# Antibody swaps against an archaeal ArnR1-like protein

The target is an ArnR1-like winged helix-turn-helix domain-containing protein from Archaea.

Target sequence: MDIYSEILEALKRRGPTKITRVSYAVGLPVDRIKRFLTDLSSFGLVRILTGEDTSYSITHRGIEFLEAYWKLAGFLKFIGEKTTLERDSGEL

Starting antibody Fv, numbered sequentially along each chain: VH: QVQLQQSGPRLVRPSQTLSLTCAISGDSVTSSYAFWNWIRQSPSRGLEWLGYTAYYNKWYNDYAVSVKSRITVNPDTSRNQFTLQLNSVTPEDTALYYCARNYDLDALDYWGQGTLVTVSS VL: QSALTQPASVSGSPGQSITISCTGTSSDIGRPNFLSWYQQHPDKAPKVLLYYVSSRASGVSSRFSGSKSGNTASLTISGLQAEDQADYHCSSDGGSAKWVFGGGTKLTVL

Predicted structure:
């Protein structure tokens, strides 16, 4: 679990979203969400749309980050499952 | 391949409205992650970003503080283009005007050919 | 009065390496990674060389490299060639798509 990835998933599903809706979707207070969104913006994973209202949108780099995150997570789970199976069968 | 083709008048009288058009080929003005920008260049100020229009389920616009009271950037989806309108121009608005795309936060990767606009009587 | 500070001019001989600096604030350069470099030949539109500090745009020679330290970004051109004679601009958007530019650097190849 990674709060960055959870925020990015919420933005991916909703499109451009105001901070209060991100706060609700992730279940964290606005002041904490604001710090994570600031980090994500500095990483290039979120864009701040500042026109009449402030909204947050996942970038194309943010989408690529999520894809890489889930690919890595799937690989680590496979390694964990293989190691567990090898340990169990070796104890005969 | 993305191409940006500019058009519009080269001479505008003071107090009138400067209008320029940027036609897009190889991409869509409603493309996700794309920002459609206007930028100008003059010897005294160098490159100066003016504003953008971008589509993310609805249209978003933002503008440089220096021109915010006088500028509008509008998309035209039927013609796959976007326009600059700069009201109440003065000779200080004389510049080489460019349209340009940025793809999210990466860079201004495609530029129009430039239009030299002179504001003079 | 550019938001980002570049030297007005630099020069070098063919085959040498040169570096162009771009200095700004923590909010424009130090913290964000959205720094780009553009090459502009006379009477031509700017052309992107580098984005995201050090990533080369498609078709850009590996002679162009970028780095950042603190509030200063650097463009390095190795193996200098006559065709490198141009103006060079740095730019940052700070994450809001509101681009700021350096004043530009004229590179002369001697």
């Amino acid at each position: 679990m990674d709060i960055y990835s959870e925020i990015l998933e919420a933005l991916k599903r909703r499109g451009p979203t105001k901070i209060t809706r991100v706060s609700y979707a992730v279940g964290l207070p606005v002041d904490r969400i604001k710090r994570f969104l600031t980090d994500l913006s500095s990483f290039g994973l979120v864009r701040i749309l500042t026109g009449e209202d402030t909204s947050y949108s996942i970038t194309h780099r943010g989408i690529e980050f999520l894809e890489a995150y889930w690919k890595l997570a799937g690989f680590l789970k496979f390694i964990g499952e293989k190691t567990t199976l090898e340990r169990d069968s070796g104890e005969l | 391949q993305v191409q940006l083709q500019q058009s519009g008048p080269r001479l505008v009288r003071p107090s009138q409205t400067l209008s320029l058009t940027c036609a897009i080929s190889g991409d869509s003005v409603t493309s996700s992650y794309a920002f459609w920008n206007w930028i100008r260049q003059s010897p005294s100020r160098g490159l100066e970003w003016l504003g953008y229009t971008a589509y993310y389920n609805k249209w978003y616009n933002d503008y440089a503080v220096s021109v915010k009271s006088r500028i509008t950037v509008n998309p035209d989806t039927s013609r796959n283009q976007f326009t600059l309108q700069l009201n109440s121009v003065t000779p200080e608005d004389t510049a080489l005007y460019y349209c340009a795309r940025n793809y999210d936060l990466d860079a201004l990767d495609y530029w129009g050919q430039g239009t030299l606009v002179t504001v003079s009587s | 009065q550019s938001a980002l500070t570049q030297p007005a001019s630099v020069s070098g001989s063919p085959g040498q390496s040169i570096t162009i600096s771009c200095t700004g604030t923590s909010s424009d350069i130090g913290r964000p990674n959205f720094l780009s470099w553009y090459q502009q030949h006379p009477d031509k539109a700017p052309k992107v060389l580098l984005y995201y500090v050090s990533s080369r745009a498609s078709g850009v020679s590996s002679r162009f490299s970028g780095s950042k330290s603190g509030n200063t970004a650097s463009l390095t051109i190795s193996g200098l060639q006559a065709e490198d004679q141009a103006d060079y601009h740095c730019s940052s958007d700070g994450g809001s798509a509101k681009w700021v530019f350096g004043g530009g650097t004229k590179l002369t190849v001697l």

All structures and binding changes here are a computational model's predictions, not experimental observations.

## Heavy CDR3 and light CDR1 at the target helices

Round 1 is heavy Y103F, and after this swap the predicted affinity is about the same. Heavy Tyr103 rests against target His60, and phenylalanine keeps that contact. The two differ only by a hydroxyl, which apparently adds little here. The starting design remains the template, meaning the best design so far, on which each swap is made.

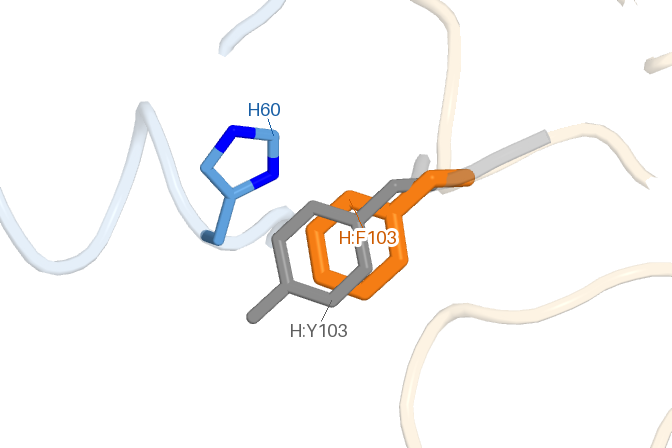
Heavy Y103F beside target His60, with the old side chain gray, the new one orange and target residues blue. These views use one predicted model apiece and draw its polar contacts as dashes; the text follows the consensus of the predictions, so the two can differ.

In round 2, the light P32G variant shows essentially unchanged predicted binding. Proline and glycine both just graze target Ser42, while nearby light Phe34 loses its contact with target Gly44. Glycine allows the loop more freedom, but that produces no new interaction here, and the template keeps its proline.

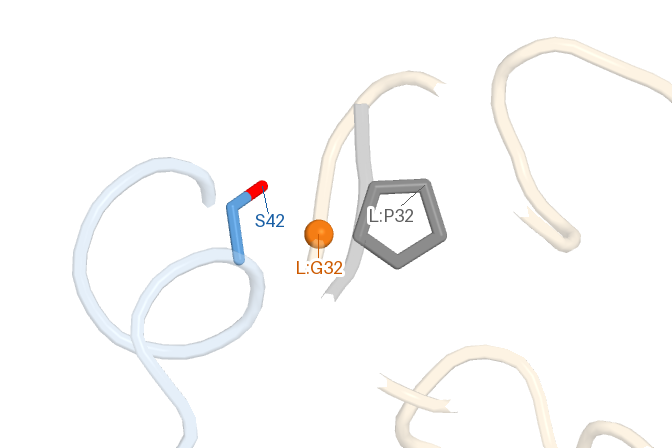
Light P32G next to target Ser42.

## Heavy CDR2 around target Pro16 and Leu49

Round 3 tries heavy Y56M. If this swap is made, binding is expected to be better. The tyrosine lies against target Pro16 and Leu49, whereas methionine in this model settles against Pro16 alone. A flexible, nonpolar side chain may fit this hydrophobic patch more comfortably than a rigid ring, though the contacts alone don't explain the gain. Heavy Met56 goes into the template.

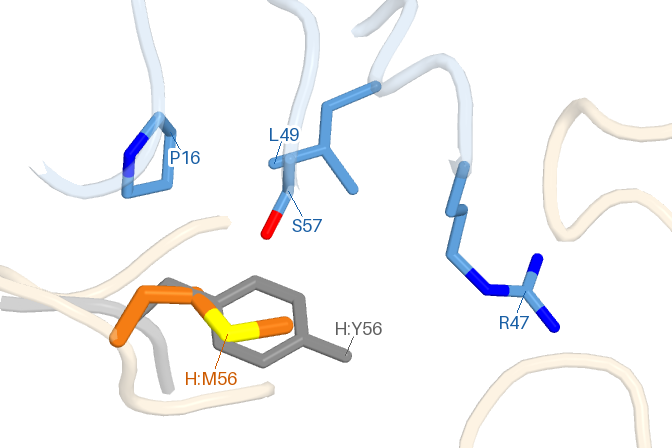
Heavy Y56M with target Pro16, Arg47, Leu49 and Ser57.

In the heavy Y52S variant of round 4, the modelled association is weaker than in the template. Heavy Tyr52 only brushes target Leu49, and serine makes no lasting contact. Across the site, target Arg47 loses both its salt bridge to light Asp93 and its contact with light Ala97. The ring may therefore help support the neighboring light CDR3, and it stays.

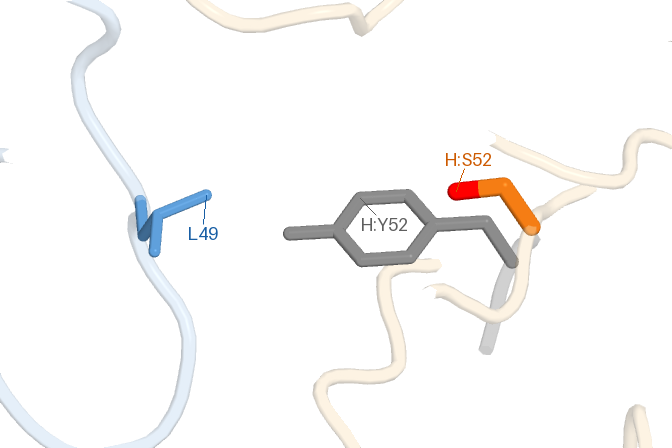
Heavy Y52S near target Leu49.

Round 5 tests heavy Y52L, after which the computed affinity is lower. Leucine also gives up the glancing contact with target Leu49, this time with no losses elsewhere, so disruption around target Arg47 cannot be the whole explanation. Since neither a small polar residue nor an aliphatic one substitutes, the position seems to need tyrosine's reach or shape. The template is unchanged.

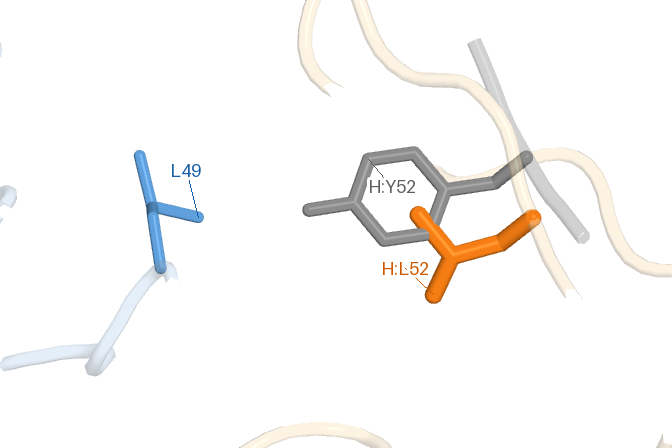
Heavy Y52L near target Leu49.

## The CDR1 loops

Round 6 returns to light P32G, now alongside heavy Met56, and the variant shows improved predicted binding. In this template the proline has no persistent target contact, while glycine just reaches target Ser42. The larger change is next door: light Arg31 gains hydrogen bonds to target Ser41 and Ser42, using its backbone as well for Ser42. Light Phe34 again lets go of target Gly44.

A freer backbone plausibly lets light Arg31 turn toward these polar helix residues. The same swap is neutral in round 2, however, so the benefit seems to depend on the background, and the contacts don't reveal how. Light Gly32 is carried forward.

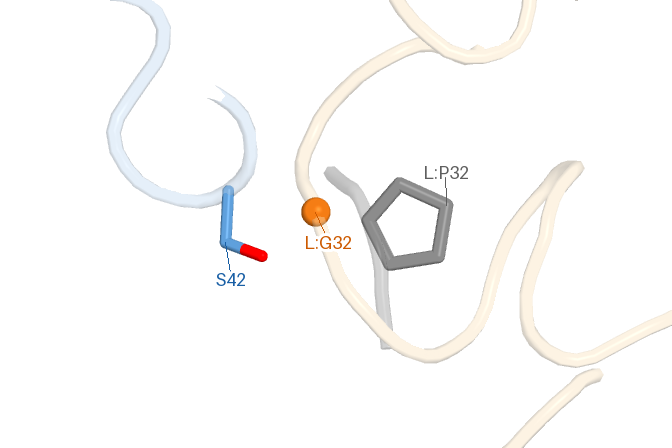
Light P32G and target Ser42.

Round 7 is heavy Y33G. With this swap, binding is expected to be poorer. The tyrosine covers target Thr59 and His60, and glycine has no side chain to take over that job. Light Arg31 also loses some of its hydrogen bonding, and heavy Asn57 loses its bond to the backbone of target Arg14. New contacts from light Phe34 and light Tyr52 apparently cannot make up for this, so heavy Tyr33 stays.

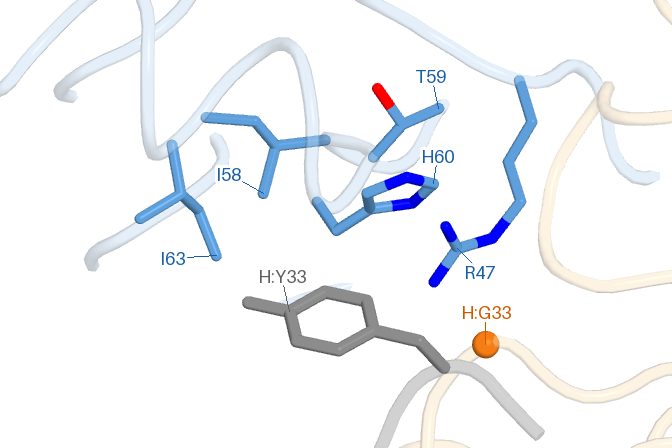
Heavy Y33G with target Arg47, Ile58, Thr59, His60 and Ile63.

## The CDR3 loops and light framework, from target Arg47 to Arg61

In round 8's light K98Q variant, the predicted interaction is far weaker than in the template. Lysine and glutamine both merely skim target Thr50, so direct contact doesn't account for the size of the drop. Hydrogen bonds disappear elsewhere: heavy Asp62 to the backbone of target Gly51, heavy Asp104 to target His60, and light Arg31 to target Ser41. Light Phe34 and light Tyr52 gain contacts in exchange. The lysine's positive charge may help organize the antibody's own loops, and the swap is dropped.

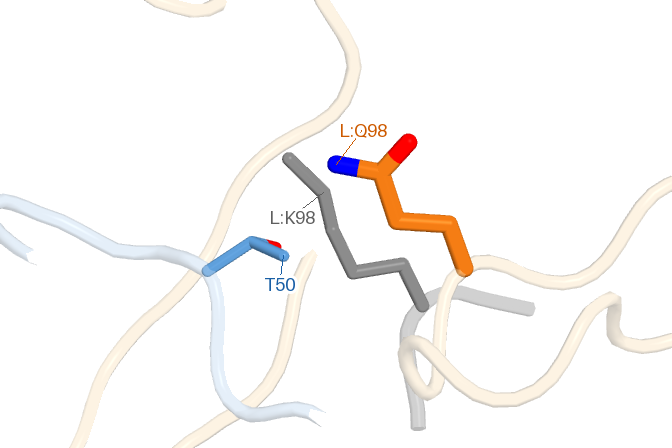
Light K98Q beside target Thr50.

Round 9 moves to the framework with light Y51N, after which the modelled affinity is lower. The tyrosine has only marginal contact with target Arg61, and the shorter asparagine has none that persists. Heavy Asp106 loses its salt bridge to that arginine, and the hydrogen bonds from heavy Asp104 to target His60 and heavy Asp62 to target Gly51 go too. The ring possibly braces heavy CDR3 against this helix. The template keeps it.

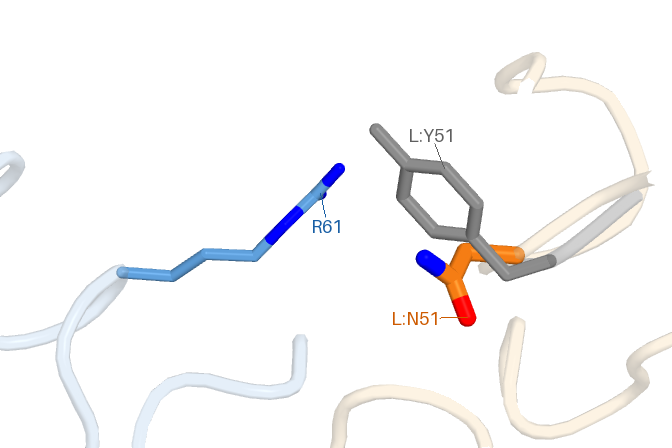
Light Y51N beside target Arg61.

The heavy L105D variant in round 10 shows greatly reduced predicted binding. Leucine nestles among target Gly44, Arg47 and Thr59. Aspartate forms a salt bridge with Arg47 but gives up Gly44 and Thr59, and heavy Met56, Asn57 and Asp62 all lose contacts. Burying a carboxylate means stripping away its water, a cost that the new ion pair probably fails to repay. Leucine is retained.

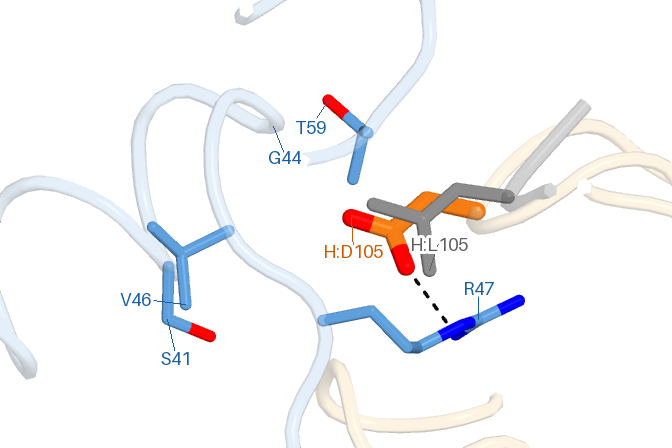
Heavy L105D among target Ser41, Gly44, Val46, Arg47 and Thr59.

Round 11 is light S96A, and if it is made, binding is predicted to be poorer. Serine sits at the fringe of target Arg47, Ile48 and Thr50, while alanine grazes only Ile48 and Thr50. Heavy Asp62 and light Arg31 lose hydrogen bonds as well. The hydroxyl may help set the shape of light CDR3, although such faint contacts give little to go on. Light Ser96 remains.

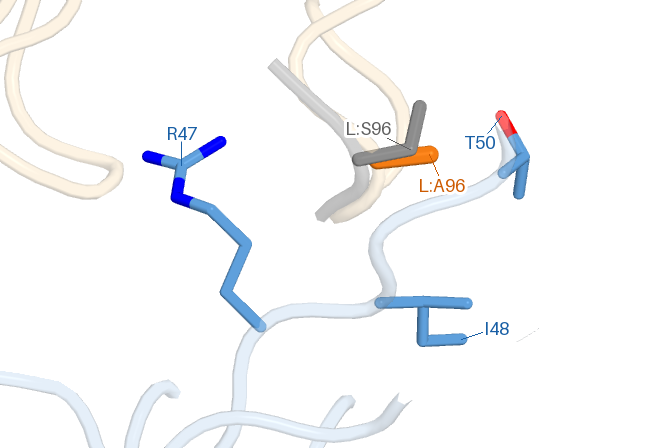
Light S96A with target Arg47, Ile48 and Thr50.

In the heavy A107G variant of round 12, the computed interaction is stronger than in the template. Neither residue holds a contact with the target, but the surrounding CDR3 changes its grip. Heavy Asn102 gains a hydrogen bond to target Arg47, heavy Asp104 gains one to the backbone of target Arg61, and heavy Leu105 now leans on Arg61.

In return, heavy Tyr103 leaves target His60, and heavy Asp104 loses a hydrogen bond to His60 and its contact with target Thr59. Removing the methyl group probably lets the loop adopt a better-fitting conformation. Heavy Gly107 joins the template.

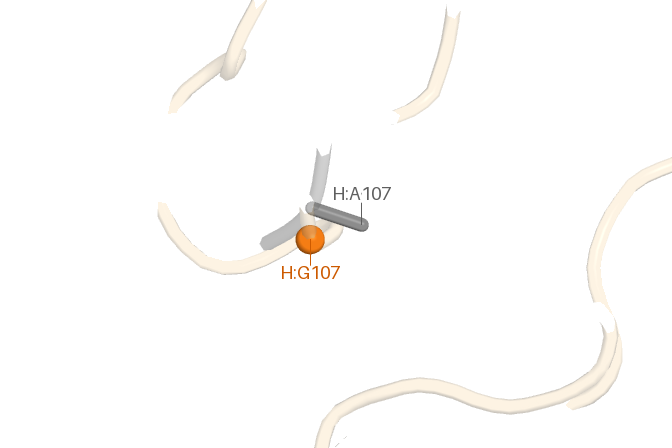
Heavy A107G, with no target residue close enough to be drawn.

After heavy D104G in round 13, the predicted affinity is lower. Glycine preserves the backbone hydrogen bond to target Arg47, which needs no side chain. It loses the aspartate's contact with target His60 and its hydrogen bonds to the backbone of His60 and Arg61. These residues begin a helix, where exposed backbone NH groups are natural partners for a carboxylate. That likely explains the preference for aspartate, which stays.

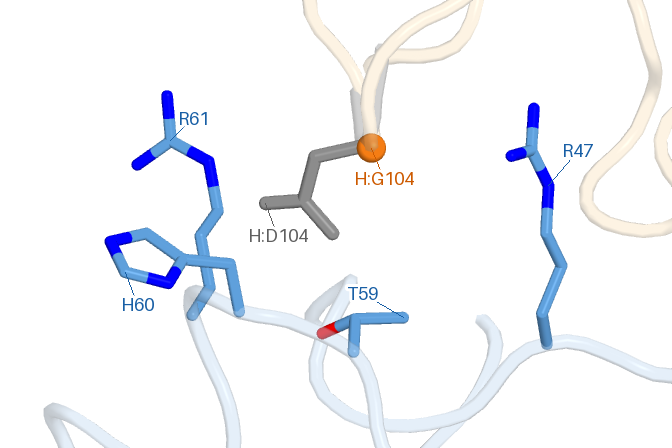
Heavy D104G with target Arg47, Thr59, His60 and Arg61.

## Nonpolar contacts of heavy CDR2 and CDR3

In round 14, the heavy Y60V variant shows about the same modelled binding. Tyrosine lies across target Pro16 and Leu49, while valine scarcely reaches Leu49, and heavy Asp62 loses its bond to the backbone of target Gly51. The contacts don't show why this costs so little, though heavy Met56 may cover enough of the patch. The template keeps heavy Tyr60.

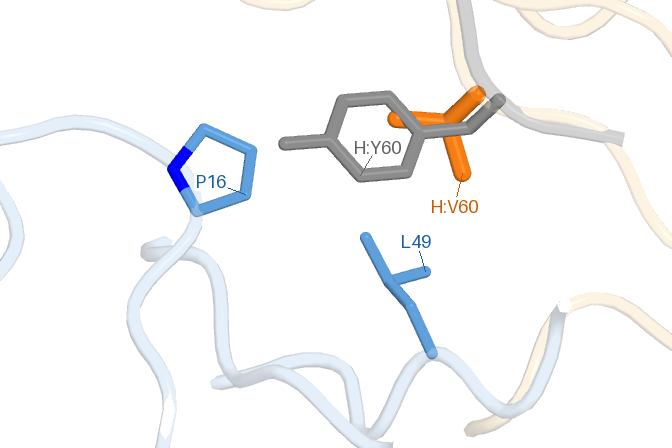
Heavy Y60V with target Pro16 and Leu49.

Round 15 repeats heavy L105D, now with heavy Gly107 present. If the swap is made here, binding is expected to be poorer. In this template, leucine touches target Gly44 and Arg61, and aspartate trades that packing for a salt bridge with Arg61. Some contacts appear, including heavy Tyr103 against target His60, but heavy Asp62, heavy Asp104 and light Arg31 lose hydrogen bonds. Whichever arginine it pairs with, aspartate seems unable to replace leucine's nonpolar bulk, and the swap is not kept.

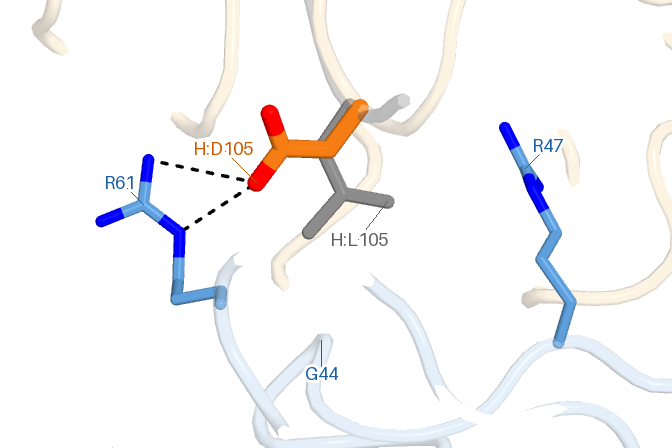
Heavy L105D with target Gly44, Arg47 and Arg61.

## The whole interface

The best design overall combines heavy Y56M, light P32G and heavy A107G, and it is predicted to bind far better than the start.

Final sequence: VH: QVQLQQSGPRLVRPSQTLSLTCAISGDSVTSSYAFWNWIRQSPSRGLEWLGYTAYMNKWYNDYAVSVKSRITVNPDTSRNQFTLQLNSVTPEDTALYYCARNYDLDGLDYWGQGTLVTVSS VL: QSALTQPASVSGSPGQSITISCTGTSSDIGRGNFLSWYQQHPDKAPKVLLYYVSSRASGVSSRFSGSKSGNTASLTISGLQAEDQADYHCSSDGGSAKWVFGGGTKLTVL

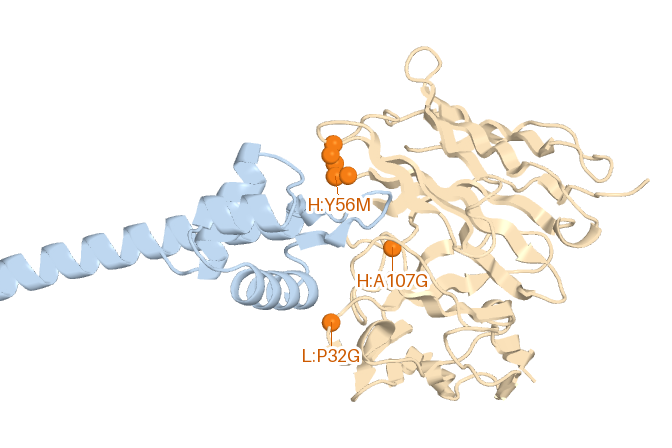
The final complex, with the target pale blue, the binder pale orange and side chains that differ from the start as orange spheres.

The predictions favor a binder that surrounds target Arg47, here with a salt bridge from light Asp93 and hydrogen bonds from heavy Asn102 and the heavy Asp104 backbone. Around target Thr59 to Arg61, they favor an aromatic ring at heavy 33, a carboxylate at heavy 104 and a nonpolar side chain at heavy 105. Target Pro16 and Leu49 suit methionine at heavy 56, which reaches both in the final model, while heavy 60 tolerates valine.

Behind these contacts, the models prefer glycine at heavy 107 and, with heavy Met56 present, at light 32. They argue against replacing heavy Tyr52, light Tyr51, light Ser96 or light Lys98 simply because these make little direct contact. They also disfavor cutting heavy Tyr33 or Asp104 back to glycine, and giving up the packing of heavy Leu105 for a salt bridge.